# Designing a minibinder against an actinomycete polyketide cyclase

The starting design was a 94-residue minibinder that laid two helices against its target, a polyketide cyclase from Actinomycetes. All structures and binding effects described here were computed, not measured.

Target sequence: MVKVEVQSVFACTPEAYLEFVMDPERYSEVDDKINDIGWVRRDGDVCQFLFRPSLPGMSLPEPRAVSRMSLTPGERVDVRLAPVARNALNRLVSKFSARFSCVPVDGGIRVTRMISFDFNPVVRWFFEPRVRQALQASVEREHVLAKPLLEQGGQR

Starting binder: SNDDLLSNEELEAKLKMTFIALQGFAAGLKGIAKMIENFKKFVEAAHAAQGDTPEVKELQEILSEWQEMLPGLQRLLPEFQAEGKERVAKFKAR

Modelled complex:
């Protein structure tokens, strides 16, 4: 299993951060693992979107997938692949999960971004070391890019 | 490198596991190719039964994308083989 967890402090509200995450077209600006968004369908606290994943550390043309994000207001967004036929090959290769969570602190929020891949044993020996090496930097870059967007945009 | 920090026994065990993993990956590629071929037959049957519905068009897109991914996965095999050969060469030089 590869699991990465990164924490940062953002000078914004929980609602501003979590709604930024729930907007895939905006969030994909800071997350290089999400490409070529096709459609976005939001129904209340659930959002699904079609995109082309990019597995960090691998040069692999990946099929498009459907992500499912579930908002717990003021607390977190939980992410998994939607249970649809399009995702069957991705589900065969790995079990994916992610979480964006935040807690109030002085001057803003402390954000915790978690992402994990549990690779099928068939590919694990080769995929896991490459992804482990690259995933931490990918998530850290996510926070570096998101911070100014949220701290400037959240005040407007 | 990380291999340079391993004992000869640890490096030999790692080489054996790399060989087993290469065989597993090659077999996995054959399994994925067969799954894609079976899905193709399913999509053809769905098209024959339903025509050009939005549902069938989505299945055809999925099939096309899986067919495009397979050569990319297959190209990884010689990359992984080359990595294994370099590791063997380093072990023999020790």
């Amino acid at each position: 299993m590869v699991k990465v967890e990164v924490q940062s402090v953002f000078a914004c509200t929980p609602e501003a951060y979590l709604e930024f995450v729930m907007d895939p077209e905006r969030y994909s600006e800071v997350d290089d693992k999400i490409n070529d968004i096709g459609w976005v369908r939001r129904d209340g606290d659930v959002c699904q979107f079609l995109f082309r994943p990019s597995l960090p550390g691998m040069s692999l043309p990946e099929p498009r997938a459907v992500s499912r994000m579930s908002l717990t207001p003021g607390e977190r967004v939980d992410v998994r692949l939607a249970p649809v036929a399009r995702n069957a090959l991705n589900r065969l290769v790995s079990k994916f999960s992610a979480r964006f969570s935040c807690v109030p602190v002085d001057g803003g929020i402390r954000v915790t971004r978690m992402i994990s891949f549990d690779f099928n044993p068939v590919v694990r020996w080769f995929f896991e070391p490459r992804v482990r090496q690259a995933l931490q930097a990918s998530v850290e870059r996510e926070h570096v890019l998101a911070k100014p967007l949220l701290e400037q945009g959240g005040q407007r | 490198s990380n291999d340079d920090l391993l004992s000869n026994e640890e490096l030999e065990a790692k080489l054996k596991m790399t060989f087993i993993a290469l065989q597993g990956f090659a077999a996995g590629l054959k399994g994925i190719a067969k799954m894609i071929e079976n899905f193709k037959k399913f999509v053809e049957a769905a098209h024959a039964a339903q025509g050009d519905t939005p549902e069938v068009k989505e299945l055809q897109e999925i099939l096309s994308e899986w067919q495009e991914m397979l050569p990319g996965l297959q190209r990884l095999l010689p990359e992984f083989q080359a990595e294994g050969k370099e590791r063997v060469a380093k072990f023999k030089a020790r």

The binder's helix 1 rested mainly on the target's V123, W125 and F126. Helix 2 ran from the target's R64 and R86, which paired with binder glutamates, past P63, L89 and L60 to F126, F127 and R130. Each candidate carried several swaps in the binder and was compared with the working design, the best one so far.

## L15D and F80S

With L15D and F80S, computed binding went down sharply. The binder's F80 had packed against the target's F126, F127 and R130, whereas serine only grazed W125 and F126. Losing the ring probably mattered, although L15D, which had no steady target contact, may have disturbed the binder itself.

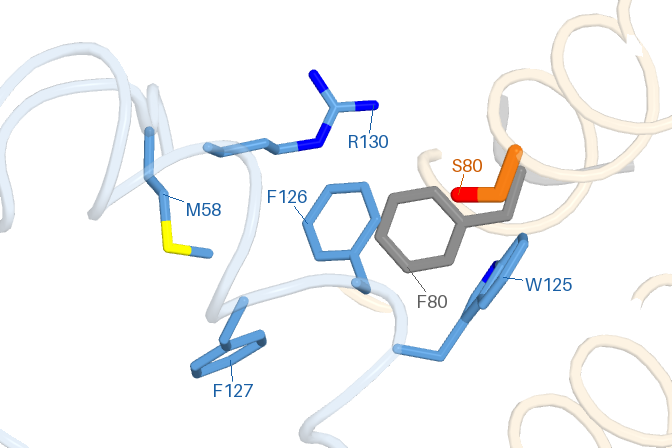
F80S, with the old side chain in gray, the new one in orange, and target M58, W125, F126, F127 and R130 in blue. These views use one predicted model apiece and draw its polar contacts as dashes; a bond that most other predictions lack is treated as absent in the text.

## E58Y, E61V, L76Q and E83Q

Combining E58Y, E61V, L76Q and E83Q gave a far poorer predicted binder, with no reliable placement on the target. The glutamates had formed salt bridges with the target's R64, R86 and R130, and L76 had lain against its M58 and F127. Removing those charges while making a greasy contact polar plausibly weakened both ends of the interface.

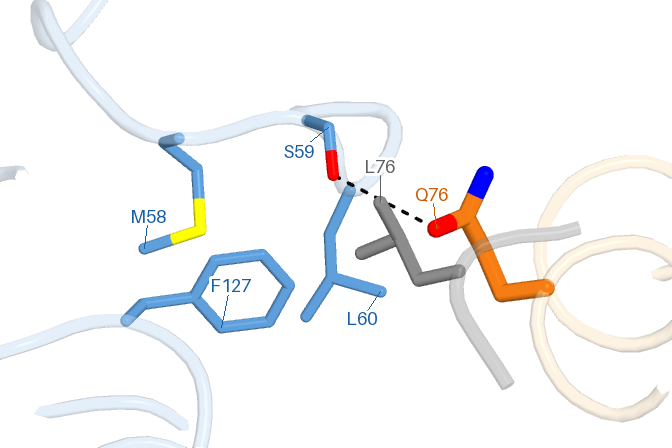
L76Q beside target M58, L60 and F127.

## L22F and E61K

The pair L22F and E61K was computed to be strongly unfavorable. Phenylalanine did not keep leucine's contact with target F126. Lysine hardly reached target R64 and R86, which the glutamate had bridged, and its positive charge would be expected to repel them.

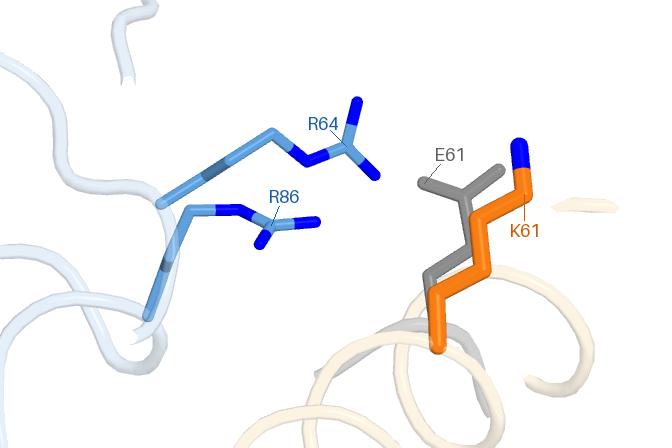
E61K beside target R64 and R86.

## M35L, I62F, E68A and L76A

After M35L, I62F, E68A and L76A, computed binding fell steeply. The original side chains had met the target at L89, R86, P61 (faintly), and M58 and F127, respectively. Alanine at 76 would cover less hydrophobic surface, but no trustworthy complex emerged to show which swap mattered.

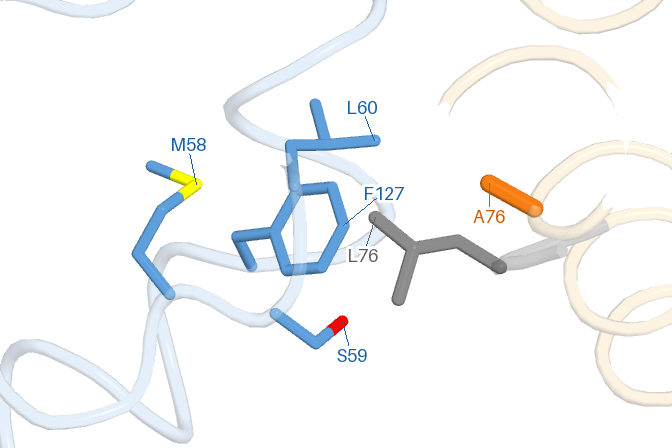
L76A beside target M58, L60 and F127.

## T18E, Q60E, W66E and F80S

The candidate with T18E, Q60E, W66E and F80S was a poorer predicted binder. T18E gave up a hydrogen bond to target W125, and F80S again left only glancing contacts. The binder's W66 had covered target P63, A88 and L89, but glutamate, an unlikely match for that nonpolar patch, kept only L89. Binder position 60 stayed clear of the target.

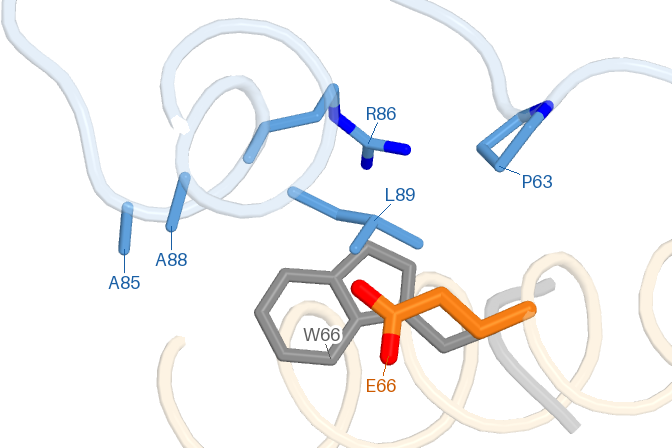
W66E beside target P63, A88 and L89.

## K14G, T18I, E65D and E68Q

Under K14G, T18I, E65D and E68Q, computed binding went down. The first two swaps lost their contacts with target W125, and neighboring binder residues let go of W125 and F126. Aspartate at 65 kept the salt bridge to target R64 and traded R86 for R52, while position 68 still only brushed target P61. The loosened helix 1 seemed the likelier cause.

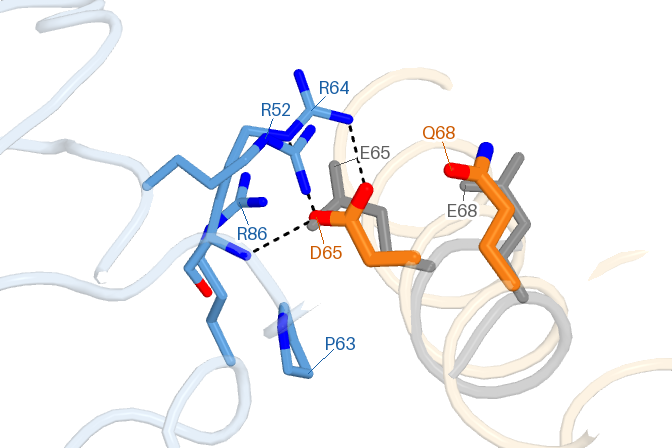
E65D and E68Q near target R52, P63, R64 and R86.

## L22I and E65S

Together, L22I and E65S were computed to be unfavorable. Isoleucine still packed against target F126. Serine kept target P63 but lost the salt bridges to R64 and R86 and the hydrogen bond to R64's backbone, suggesting that this site needed a carboxylate.

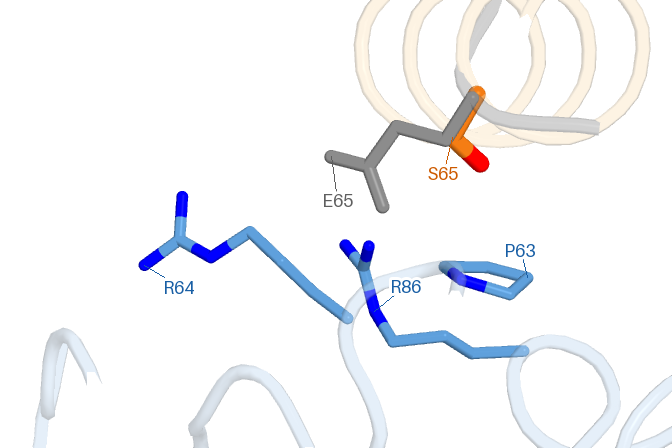
E65S beside target P63, R64 and R86.

## I62V and F80Y

I62V with F80Y made a poorer predicted binder. Valine still lay against target R86, and tyrosine held target F126 and F127 but not R130. Either a smaller side chain at 62 or an added hydroxyl at 80 could have been responsible.

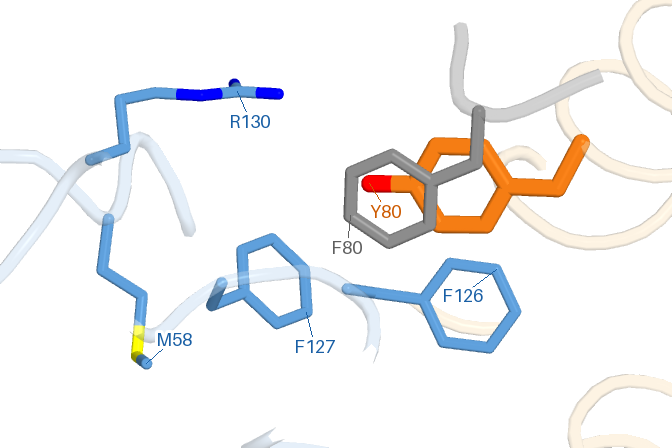
F80Y beside target F126, F127 and R130.

## E65V and L76F

E65V and L76F sent computed binding down by a wide margin. Valine touched target P63 and R86 but could form neither salt bridges nor glutamate's side-chain hydrogen bonds. Phenylalanine added target L60 to leucine's contacts, yet this apparently did not make up for the missing acid.

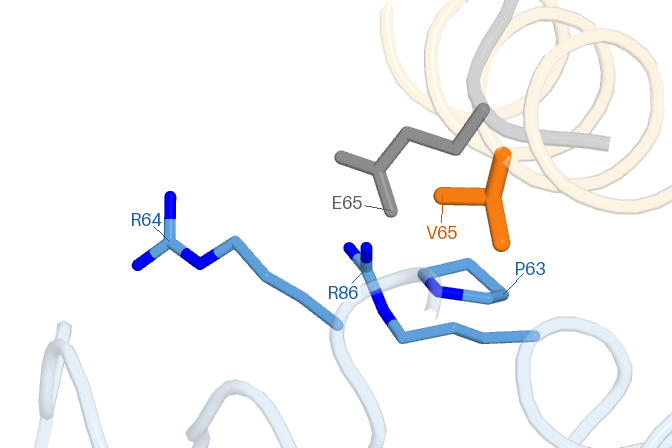
E65V beside target P63, R64 and R86.

## T18Y, G28Y, I62E and F80L

The set T18Y, G28Y, I62E and F80L was computed to be highly unfavorable, and its binding position was uncertain. Bulky tyrosines replaced small residues next to target W125 and V122, a charge replaced isoleucine against target R86, and position 80 lost its ring. Crowding was possible, but the cause remained unresolved.

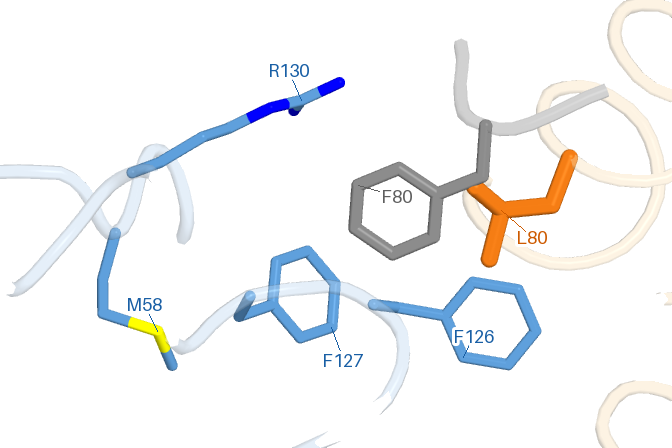
F80L beside target F126, F127 and R130.

## A21N and M69Y

With A21N and M69Y, computed binding went up. Asparagine kept alanine's contacts with target W125 and F126. Methionine had touched target P63 and L89, and tyrosine extended this to L60, P61 and E62. A broad ring lying along that loop probably helped, though the swaps were not tested separately. Both entered the working design.

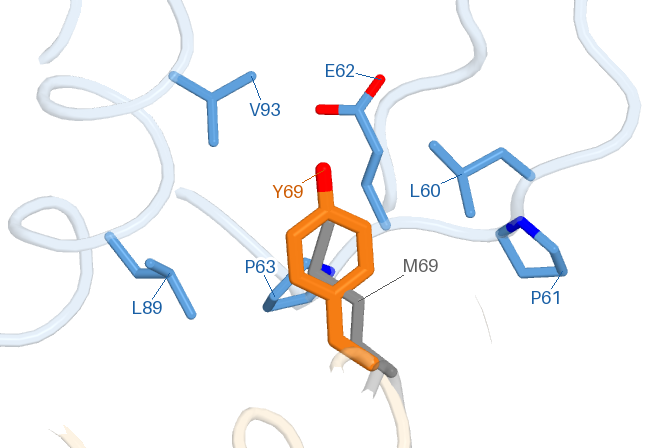
M69Y among target L60, P61, E62, P63, L89 and V93.

## N21F, M35W, E58Y and L73W

Adding N21F, M35W, E58Y and L73W produced a much poorer predicted binder. F21 newly reached target P121 and V122, and W73 reached target M58, V123 and F127, while binder positions 35 and 58 kept their partners. However, the binder's F25, I32 and E65 lost contacts with target V123, L89 and P63, respectively. The added bulk may have displaced existing packing.

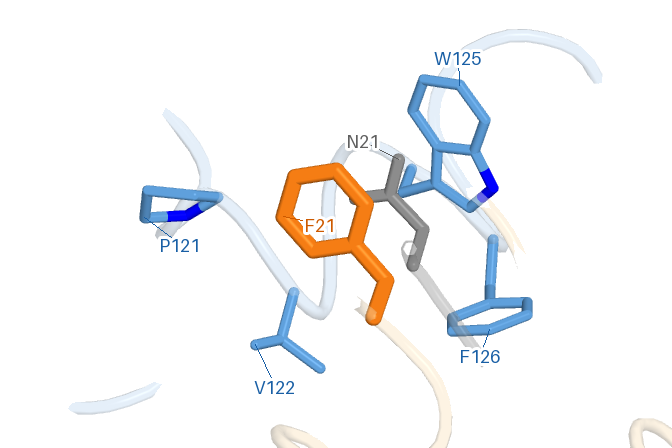
N21F beside target P121, V122, W125 and F126.

## K14R, M17K, A27G and F80H

K14R, M17K, A27G and F80H drove computed binding far down. Lysine lost methionine's packing on target W125, and neither R14 nor G27 held the target. Histidine at 80 met target W125 and F126 instead of F126, F127 and R130. More polar side chains seemed ill suited to this aromatic patch, and glycine may have destabilized helix 1.

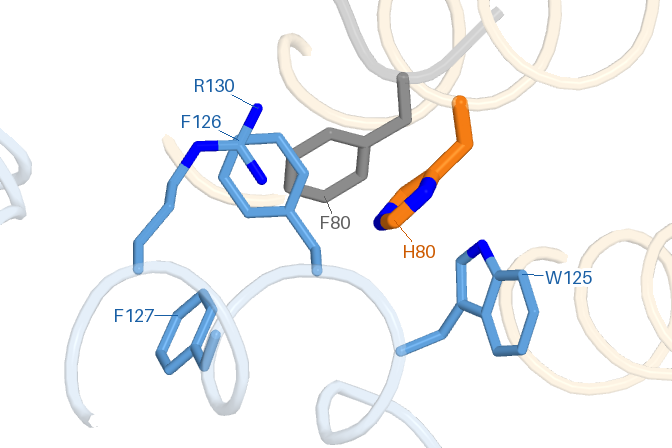
F80H beside target W125, F126, F127 and R130.

## S1N, M17L, T18E and N21H

The combination of S1N, M17L, T18E and N21H was computed to be unfavorable. Histidine preserved the contacts with target W125 and F126, and binder position 1 remained off the interface. L17 only skimmed W125, and E18 lost threonine's packing on F126, which may explain the decline.

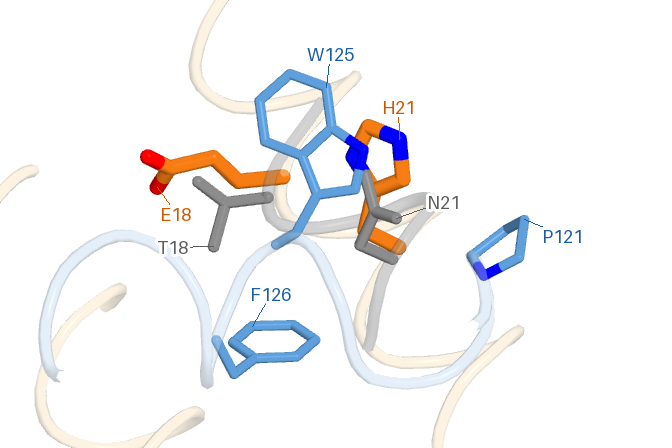
N21H and T18E near target P121, W125 and F126.

## N21M, L22I, E58Y and F80V

For N21M, L22I, E58Y and F80V, computed binding went down. Binder positions 21 and 22 both lost target F126 and packed only on W125. V80 shifted toward W125 too, leaving target F127 and R130, while position 58 still only grazed target R86. The aromatic patch appeared to be held less well.

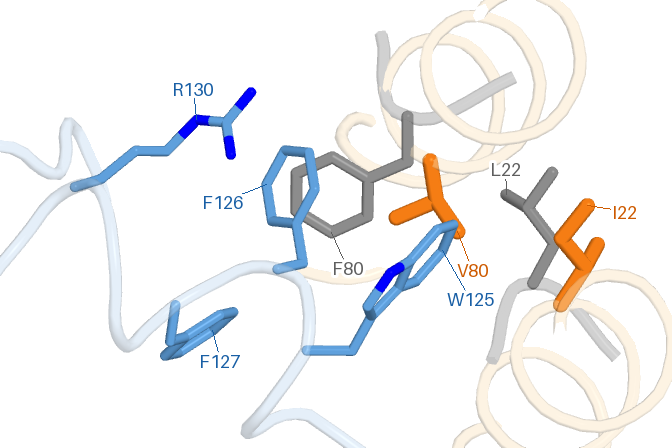
F80V and L22I near target W125, F126, F127 and R130.

## N21Q, L22M, G24L and W66H

N21Q, L22M, G24L and W66H yielded a poorer predicted binder. Glutamine hydrogen-bonded to target W125 and the backbone of P121, and L24 packed on target V122. But M22 lost target F126, H66 lost target A88, and the binder's M35 left both A88 and L89. The lost hydrophobic packing perhaps outweighed the new bonds.

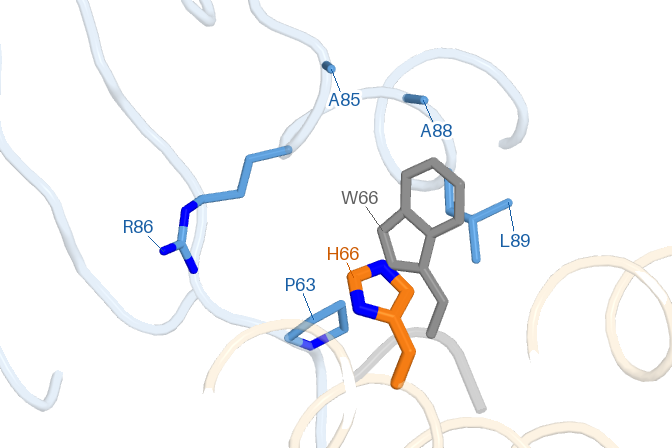
W66H beside target P63, A88 and L89.

## K14R, E65D, P71V and G84H

The candidate carrying K14R, E65D, P71V and G84H was a better predicted binder. Aspartate kept the salt bridges to target R64 and R86 and the backbone hydrogen bond, and added a bridge to target R52. R14, like lysine, only brushed target W125. V71 and H84 made no steady target contact, but replacing proline and glycine may have steadied helix 2. Since E65D and K14R had each appeared in a poorer candidate, neither could be credited alone. All four swaps joined the working design.

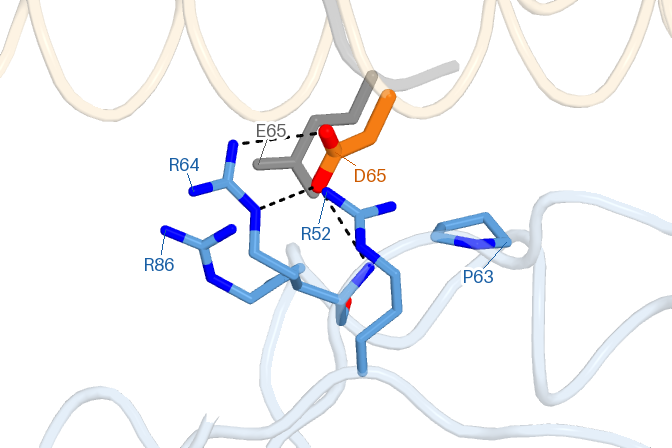
E65D among target R52, P63, R64 and R86.

## The final design

That candidate was the best overall and a far better predicted binder than the start. It carried K14R, A21N, E65D, M69Y, P71V and G84H, and its modelled interface was confident.

Final binder: SNDDLLSNEELEARLKMTFINLQGFAAGLKGIAKMIENFKKFVEAAHAAQGDTPEVKELQEILSDWQEYLVGLQRLLPEFQAEHKERVAKFKAR

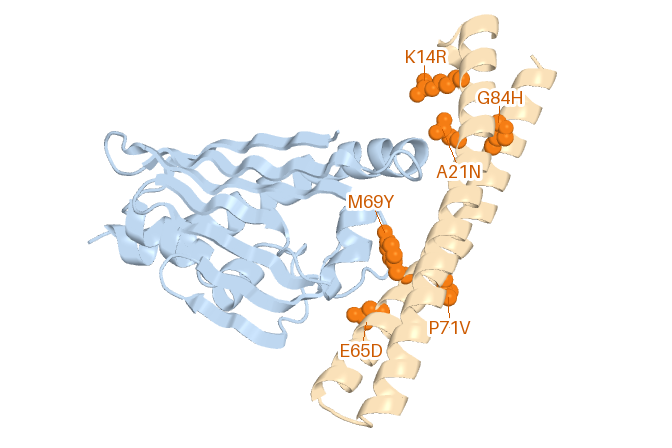
The final complex, with the target in pale blue, the binder in pale orange, and side chains that differ from the start as orange spheres.

## What this target wants from a binder

The predictions favored acids facing the target's arginines, above all at binder position 65, where aspartate reached R52, R64 and R86. The binder's E58 and E83 added salt bridges to target R86 and R130. Around the target's L60, P63, A88 and L89, they favored broad rings at binder positions 66 and 69, supported by M35 and L73.

At the target's W125, F126 and F127, the favored binder side chains were M17, T18, a compact N21, L22, L76 and F80. Every candidate that replaced F80 or L76 was a poorer predicted binder, though always with other swaps present. The predictions argued against removing the acid at 65, placing lysine beside the arginines, making the hydrophobic contacts polar, and adding several bulky rings at once.